# Minibinder design review: a Neoptera OTU domain-containing protein

The target is an OTU domain-containing protein from Neoptera.

Target sequence: MTIDFLNVNGEMVSHIVVPITGDGACLFNSLSYLMYGTEQMAREIRKVIVSHVTKNWTEFSIMSHDNNGDNYMSSAEYFADMSQLYTYGGLCELVAAGQLFHYVFEVYHNYQLYERFGIEGYPVLRMRFTQNLSRGHFDVYLPNESEILIPQIDSWLLYSHCCEISTHPNSAMVLDCA

Starting binder: MEYRATREGKKETVYMSRDEETGKVTFIARNDDDGSERSSSFRFSSSVSLLSLLRFWASLPNYEVEEV

Backbone model:
């Protein structure tokens, strides 16, 4: 079990690292894990994101990047390429995710907040972005058991099986994992 | 307030700015040879700086970033 300490608004907060499959689709695999507790929804999430970008192409075109780092020439080219199972997703797809899904996605690099996507006020889901800044890898951050404050069903169920022995008075939300 | 990004071997300069009142982020890609432009914009409500957004954008296509 790997633990990273993130600088969350000036405080070093422990997080569990969930390694994500490094198959070119790591952004979508990470989003799937964050929202559904499994990488298996990655293809569906990709389809929803690609559709959104395509429908709003004038908004997204300059943010889009193909494998060579160039913008796609048209929404049709974007659709054809980004719909492929292992095409790398990055900034463009994260902006779209923040508009589509009612979460704030925070991306951390070297333990610092690198960028945030979404509308302030929604629940926060955190990702690790590592090396290859031009084509980096995304993994998932989960709150450490003792610091779970958000009642997510999938996260709650996962942590309740691991956390049931906590006896701290101020950690009642963990103990009640029921 | 305003930033630009360039990449070795590409005859295109990308400018980024944010309208402070609306939060709208604008990208303008200018062809270095003829000055023609294309643009995209979106609303971005993050509290993180425009520079961090530009650097995230620029890291993927290997652009160099500087303040204008």

All structures and effects described here are computed predictions, unverified by measurement.

## The binder's fourth strand and helix

The first candidate changes the binder's serine 40 to valine and tryptophan 57 to leucine, and is predicted to bind the target far worse. In the starting design, Ser40 on the fourth strand hydrogen-bonds to the backbone of target Thr58. Trp57, on the helix, bonds to the backbone of target Ile62 and rests against Met63, His65 and Leu91. The model cannot place the variant reliably, but neither new side chain can form a hydrogen bond, which may explain the loss.

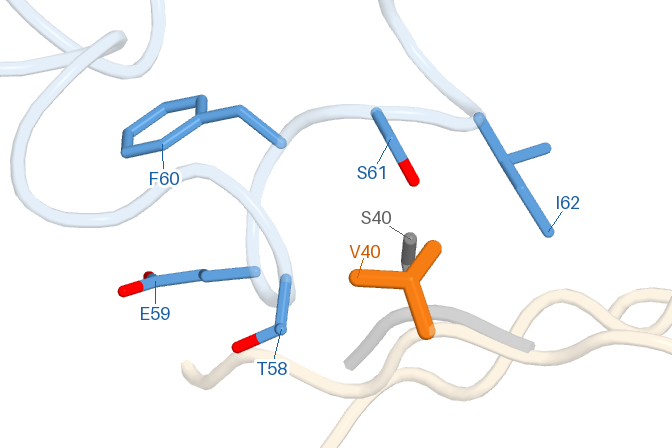
Serine 40 to valine, overlaid on the earlier pose beside target Thr58 to Ile62, with the old side chain gray, the new one orange and target residues blue. Here and below, any dashes link polar atoms that lie close in one sampled model; a bond that most other predictions lack is treated as absent in the text.

Predicted consequence of leucine 53 to arginine with leucine 60 to threonine: weakened binding. Binder Leu53 lies against target Leu91 and Glu115, while binder Leu60 only grazes target His65, Ser134 and Arg135. No dependable pose emerges. Placing a charge against the target's nonpolar Leu91 is one plausible cost.

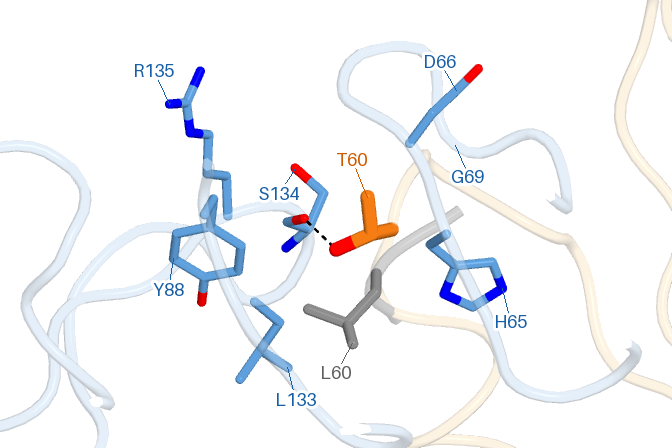
Leucine 60 to threonine, near target His65, Ser134 and Arg135.

Next come isoleucine 28 to leucine, tryptophan 57 to tyrosine and serine 59 to asparagine: predicted binding improves greatly. Binder Tyr57 keeps only the contact with target His65, giving up the tryptophan's wider reach. Binder Asn59 trades the serine's hydrogen bond to target Leu133 for one from its own backbone to Ser134, and nestles against Asn132 and Leu133. Binder Leu28 just brushes target Ile62.

Elsewhere, binder Arg38, Ser49 and Ser52 gain hydrogen bonds to target Ser61, Glu115 and Tyr114 respectively, while a few other contacts lapse. The smaller ring may let the binder settle differently, though no mutation can be credited alone. All three carry forward in what is now the current lead.

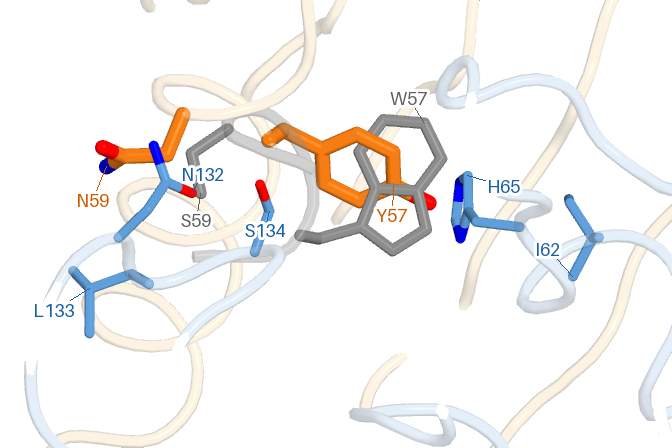
Tryptophan 57 to tyrosine and serine 59 to asparagine, with the old binder overlaid on the new pose, near target His65 and Asn132 to Ser134.

The variant with phenylalanine 42 to histidine and arginine 55 to leucine is expected to bind far worse than the current lead. Binder Phe42 sits among target Glu59, Phe60, Met63 and Val95, a largely nonpolar patch likely ill suited to a smaller, polar ring. Binder Arg55 hydrogen-bonds to target His109, which leucine's side chain cannot do. The variant's placement is uncertain.

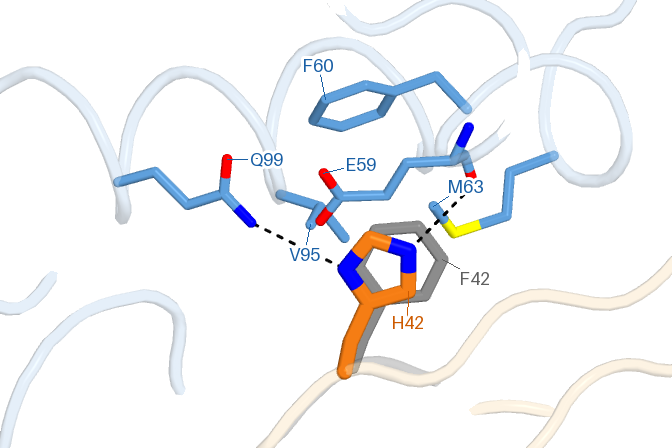
Phenylalanine 42 to histidine, among target Glu59, Phe60, Met63 and Val95.

Expected consequence of glutamate 12 to methionine with asparagine 59 to arginine: greatly weakened binding. Binder Glu12 has only a glancing contact with target Asn71, whereas binder Asn59 fits against the target's Asn132 to Ser134 loop. A long, charged arginine may crowd that loop, but there is no trustworthy pose to check.

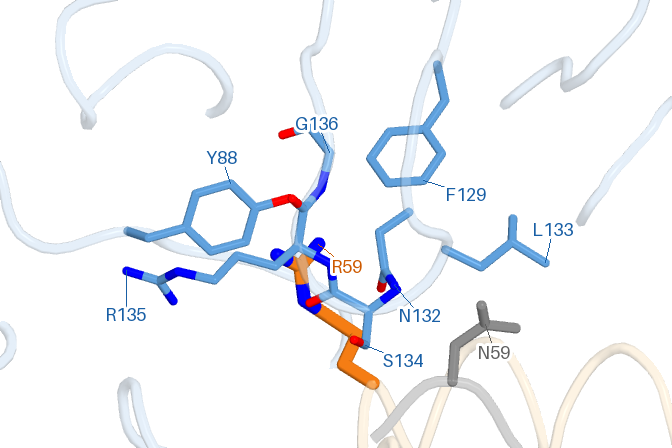
Asparagine 59 to arginine, overlaid on the earlier pose beside target Asn132 to Arg135.

With serine 40 to threonine and phenylalanine 42 to leucine, modelled binding worsens sharply. In the current lead, binder Ser40 bonds to the backbone of target Thr58 and Glu59, close to the patch under binder Phe42. Threonine keeps a hydroxyl and leucine stays nonpolar, yet the model finds no convincing arrangement. Shape may matter here: threonine branches like the earlier valine, and leucine lacks a flat ring.

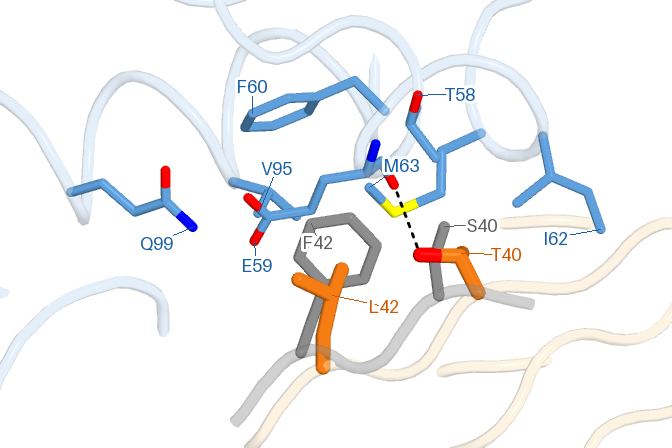
Phenylalanine 42 to leucine and serine 40 to threonine, near target Thr58, Glu59, Met63 and Val95.

## The binder's first strand and loops

The candidate with arginine 7 to lysine and asparagine 62 to glycine is predicted to bind better. Binder Lys7 keeps the arginine's salt bridge to target Asp70 and its hydrogen bond to the backbone of Asn68. Binder position 62, in a loop, has no lasting target contact in either form. The contacts therefore do not explain the gain, although glycine might ease the loop's turn. Both mutations join the current lead.

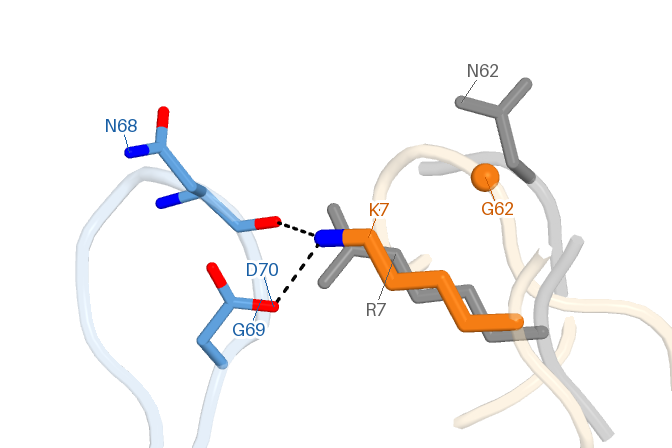
Arginine 7 to lysine and asparagine 62 to glycine, with target Asn68, Gly69 and Asp70.

Predicted consequence of glycine 23 to asparagine with serine 47 to glutamate: preserved binding. Neither binder position steadily engages the target before or after, which is consistent with so little change. The current lead stays as it is.

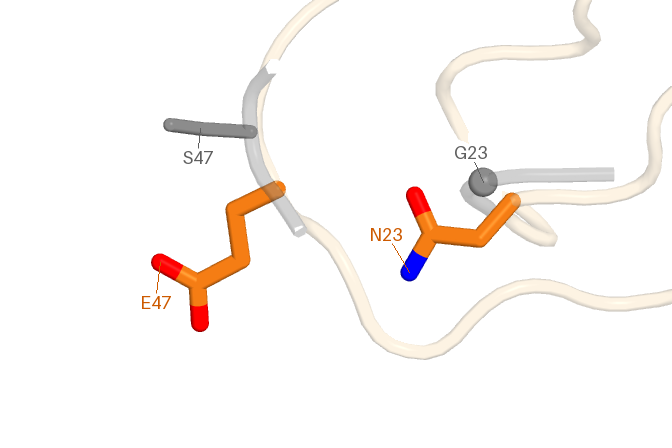
Serine 47 to glutamate and glycine 23 to asparagine, with no target residue close enough to be drawn.

For valine 48 to alanine, serine 49 to methionine and tyrosine 63 to phenylalanine, computed binding falls steeply. Binder Phe63 still touches target Gly69 but lacks the hydroxyl that bonded to its backbone. Binder Ala48 loses a faint contact with target Tyr114, and binder Met49 leans on target Glu115. Despite some new contacts, binder Phe44 leaves target Phe117 and binder Ser52 loses its bond to target Glu115. The missing hydrogen bonds may contribute to the decline.

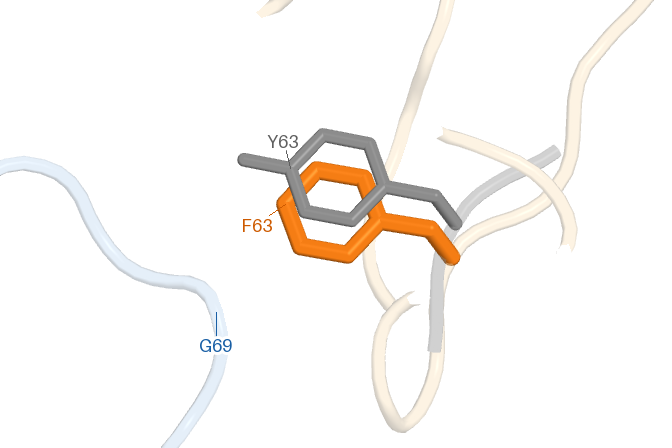
Tyrosine 63 to phenylalanine, beside target Gly69.

## The faces toward target Ile62, His65 and Leu91

The variant combining serine 45 to threonine, leucine 53 to phenylalanine and leucine 60 to arginine is predicted to bind much worse. In the current lead, binder Ser45 skims target Glu115 and Arg116, binder Leu53 meets target Leu91, and binder Leu60 rests on target His65 and Ser134. The bulkier replacements may not fit, though the pose is too uncertain to say.

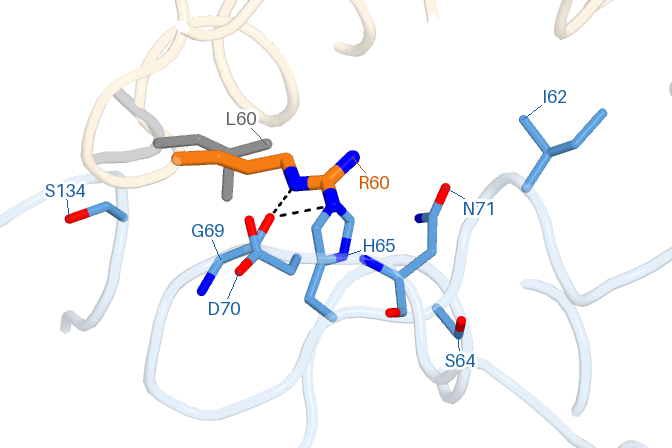
Leucine 60 to arginine, near target His65, Gly69 and Ser134.

Modelled consequence of phenylalanine 27 to methionine with alanine 29 to phenylalanine: severely weakened binding. Both positions on the binder's third strand contact target Ile62, and binder Phe27 also covers target Met63. No reliable complex results. Moving the ring could leave a gap at one position and a clash at the other.

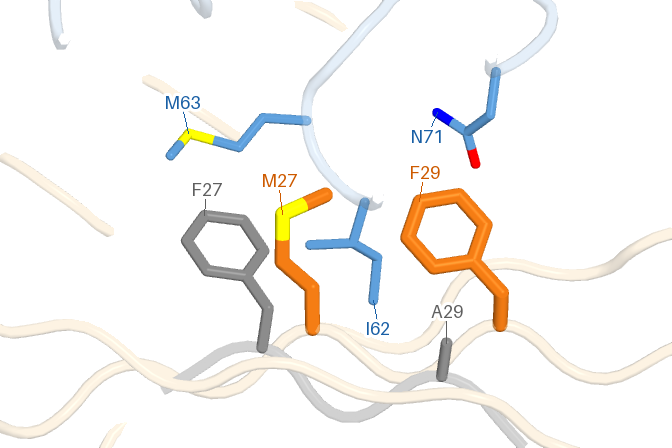
Phenylalanine 27 to methionine and alanine 29 to phenylalanine, facing target Ile62, Met63 and Asn71.

With glutamate 2 to valine and leucine 60 to glycine, predicted binding worsens greatly. Binder position 2 makes no steady target contact either way, while Gly60 gives up the leucine's hold on target His65 and Ser134. Some contacts appear elsewhere, but binder Arg38 loses its hydrogen bond to target Asn71, and binder Ser52 its bonds to target Tyr114 and Glu115. Leu60 may help seat the whole binder, although an effect of Val2 on the fold cannot be excluded.

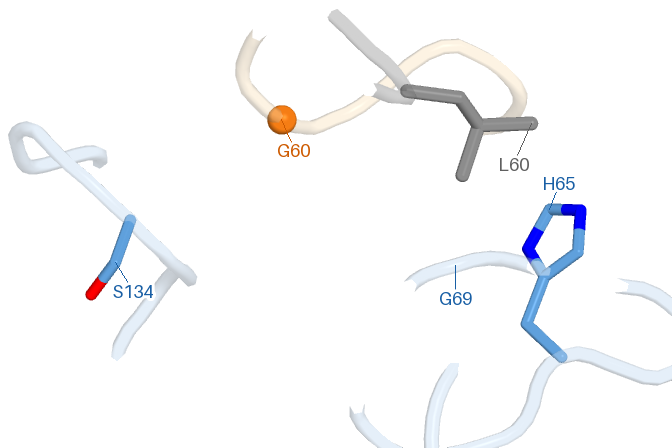
Leucine 60 to glycine, near target His65, Gly69 and Ser134.

The candidate with serine 52 to leucine, leucine 53 to tyrosine and arginine 55 to serine is expected to bind far worse. Binder Leu52 stays against target Tyr114 but loses the hydrogen bonds to it and to Glu115. Binder Tyr53 keeps target Leu91 and adds a bond to His65, while binder Ser55 hardly reaches target Leu133. Binder Ser45 and Ser49 gain hydrogen bonds, but binder Phe27 leaves target Met63 and binder Phe44 leaves target Val95 and Phe117. The new polar contacts apparently do not repay the lost ones.

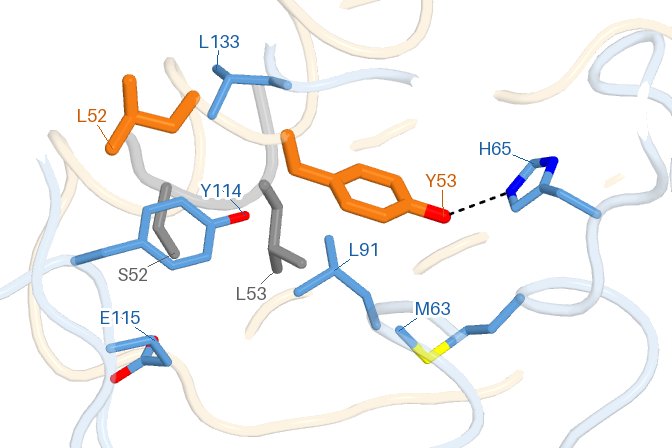
Serine 52 to leucine and leucine 53 to tyrosine, near target His65, Leu91, Tyr114 and Glu115.

## The target's Glu59 to Asn71 stretch

Expected consequence of alanine 29 to glutamine, phenylalanine 42 to tyrosine and tyrosine 63 to phenylalanine: weakened binding. Binder Gln29 keeps target Ile62 and adds a bond to Asn71, and binder Lys10 gains a salt bridge to target Asp70. However, binder Tyr42 retains only target Met63 and Val95, losing Glu59 and Phe60, and binder Phe63 again cannot bond to target Gly69. A hydroxyl thus seems unwelcome at position 42 and useful at 63.

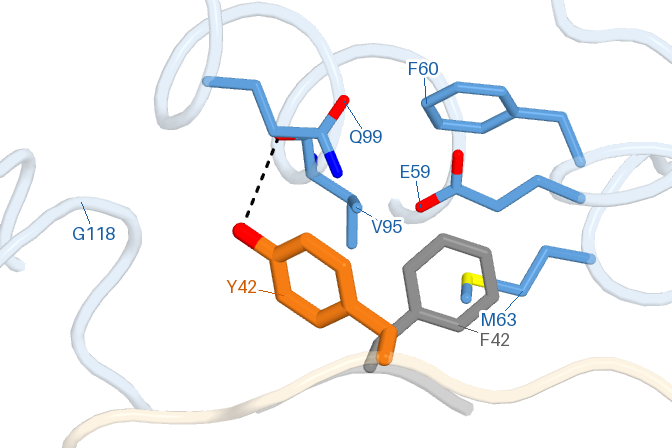
Phenylalanine 42 to tyrosine, among target Glu59, Phe60, Met63 and Val95.

For lysine 7 to phenylalanine with glutamate 12 to lysine, predicted binding drops sharply. Phenylalanine cannot reproduce binder Lys7's salt bridge to target Asp70 or its bond to Asn68. The other mutation reverses a charge near target Asn71. The model gives no dependable placement, so the lost salt bridge is only a likely cause.

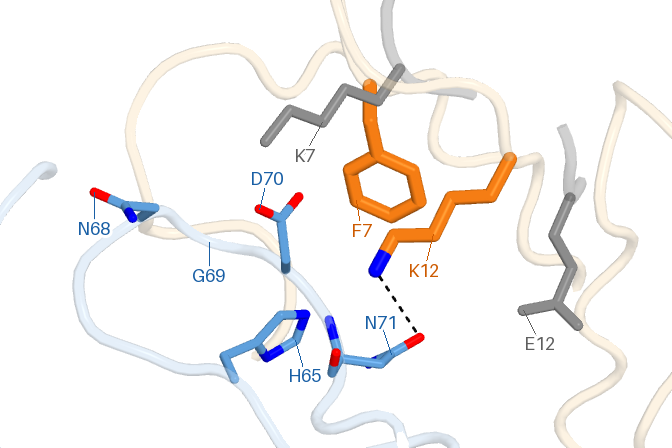
Lysine 7 to phenylalanine and glutamate 12 to lysine, near target Asn68 to Asn71.

## The whole interface

The best design carries arginine 7 to lysine, isoleucine 28 to leucine, tryptophan 57 to tyrosine, serine 59 to asparagine and asparagine 62 to glycine. It is predicted to bind far better than the start, with a confidently modelled interface.

Final binder: MEYRATKEGKKETVYMSRDEETGKVTFLARNDDDGSERSSSFRFSSSVSLLSLLRFYANLPGYEVEEV

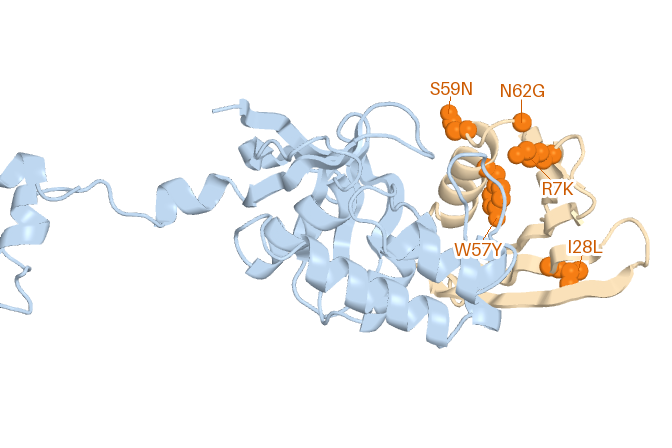
The final complex, with the target pale blue, the binder pale orange and side chains that differ from the start as orange spheres.

Because every candidate combines mutations, preferences at single positions remain inferences. The predictions favor nonpolar cover for target Ile62, Met63, Val95 and Phe117, supplied by binder Phe27, a small Ala29, Phe42 and Phe44. They also favor binder leucines at 53, against target Leu91, and at 60, against target His65 and Ser134. Binder Tyr57 and Phe56 add aromatic contact with His65, while binder Asn59 and Arg55 meet the target's Leu133 loop.

Around these, the predictions favor a positive charge at binder position 7 for target Asp70, and Arg38 for target Ser61 and Asn71. Binder hydroxyls suit the remaining polar sites: Ser40 for the backbone of target Glu59, Ser46 and Ser52 for target Glu115, and Tyr63 for the backbone of target Gly69.

Binder positions 23 and 47 appear tolerant. The predictions argue against branching at 40, replacing the phenylalanine at 42, adding bulk or charge at 53, substituting Leu60, or buying new hydrogen bonds at the expense of nonpolar contact.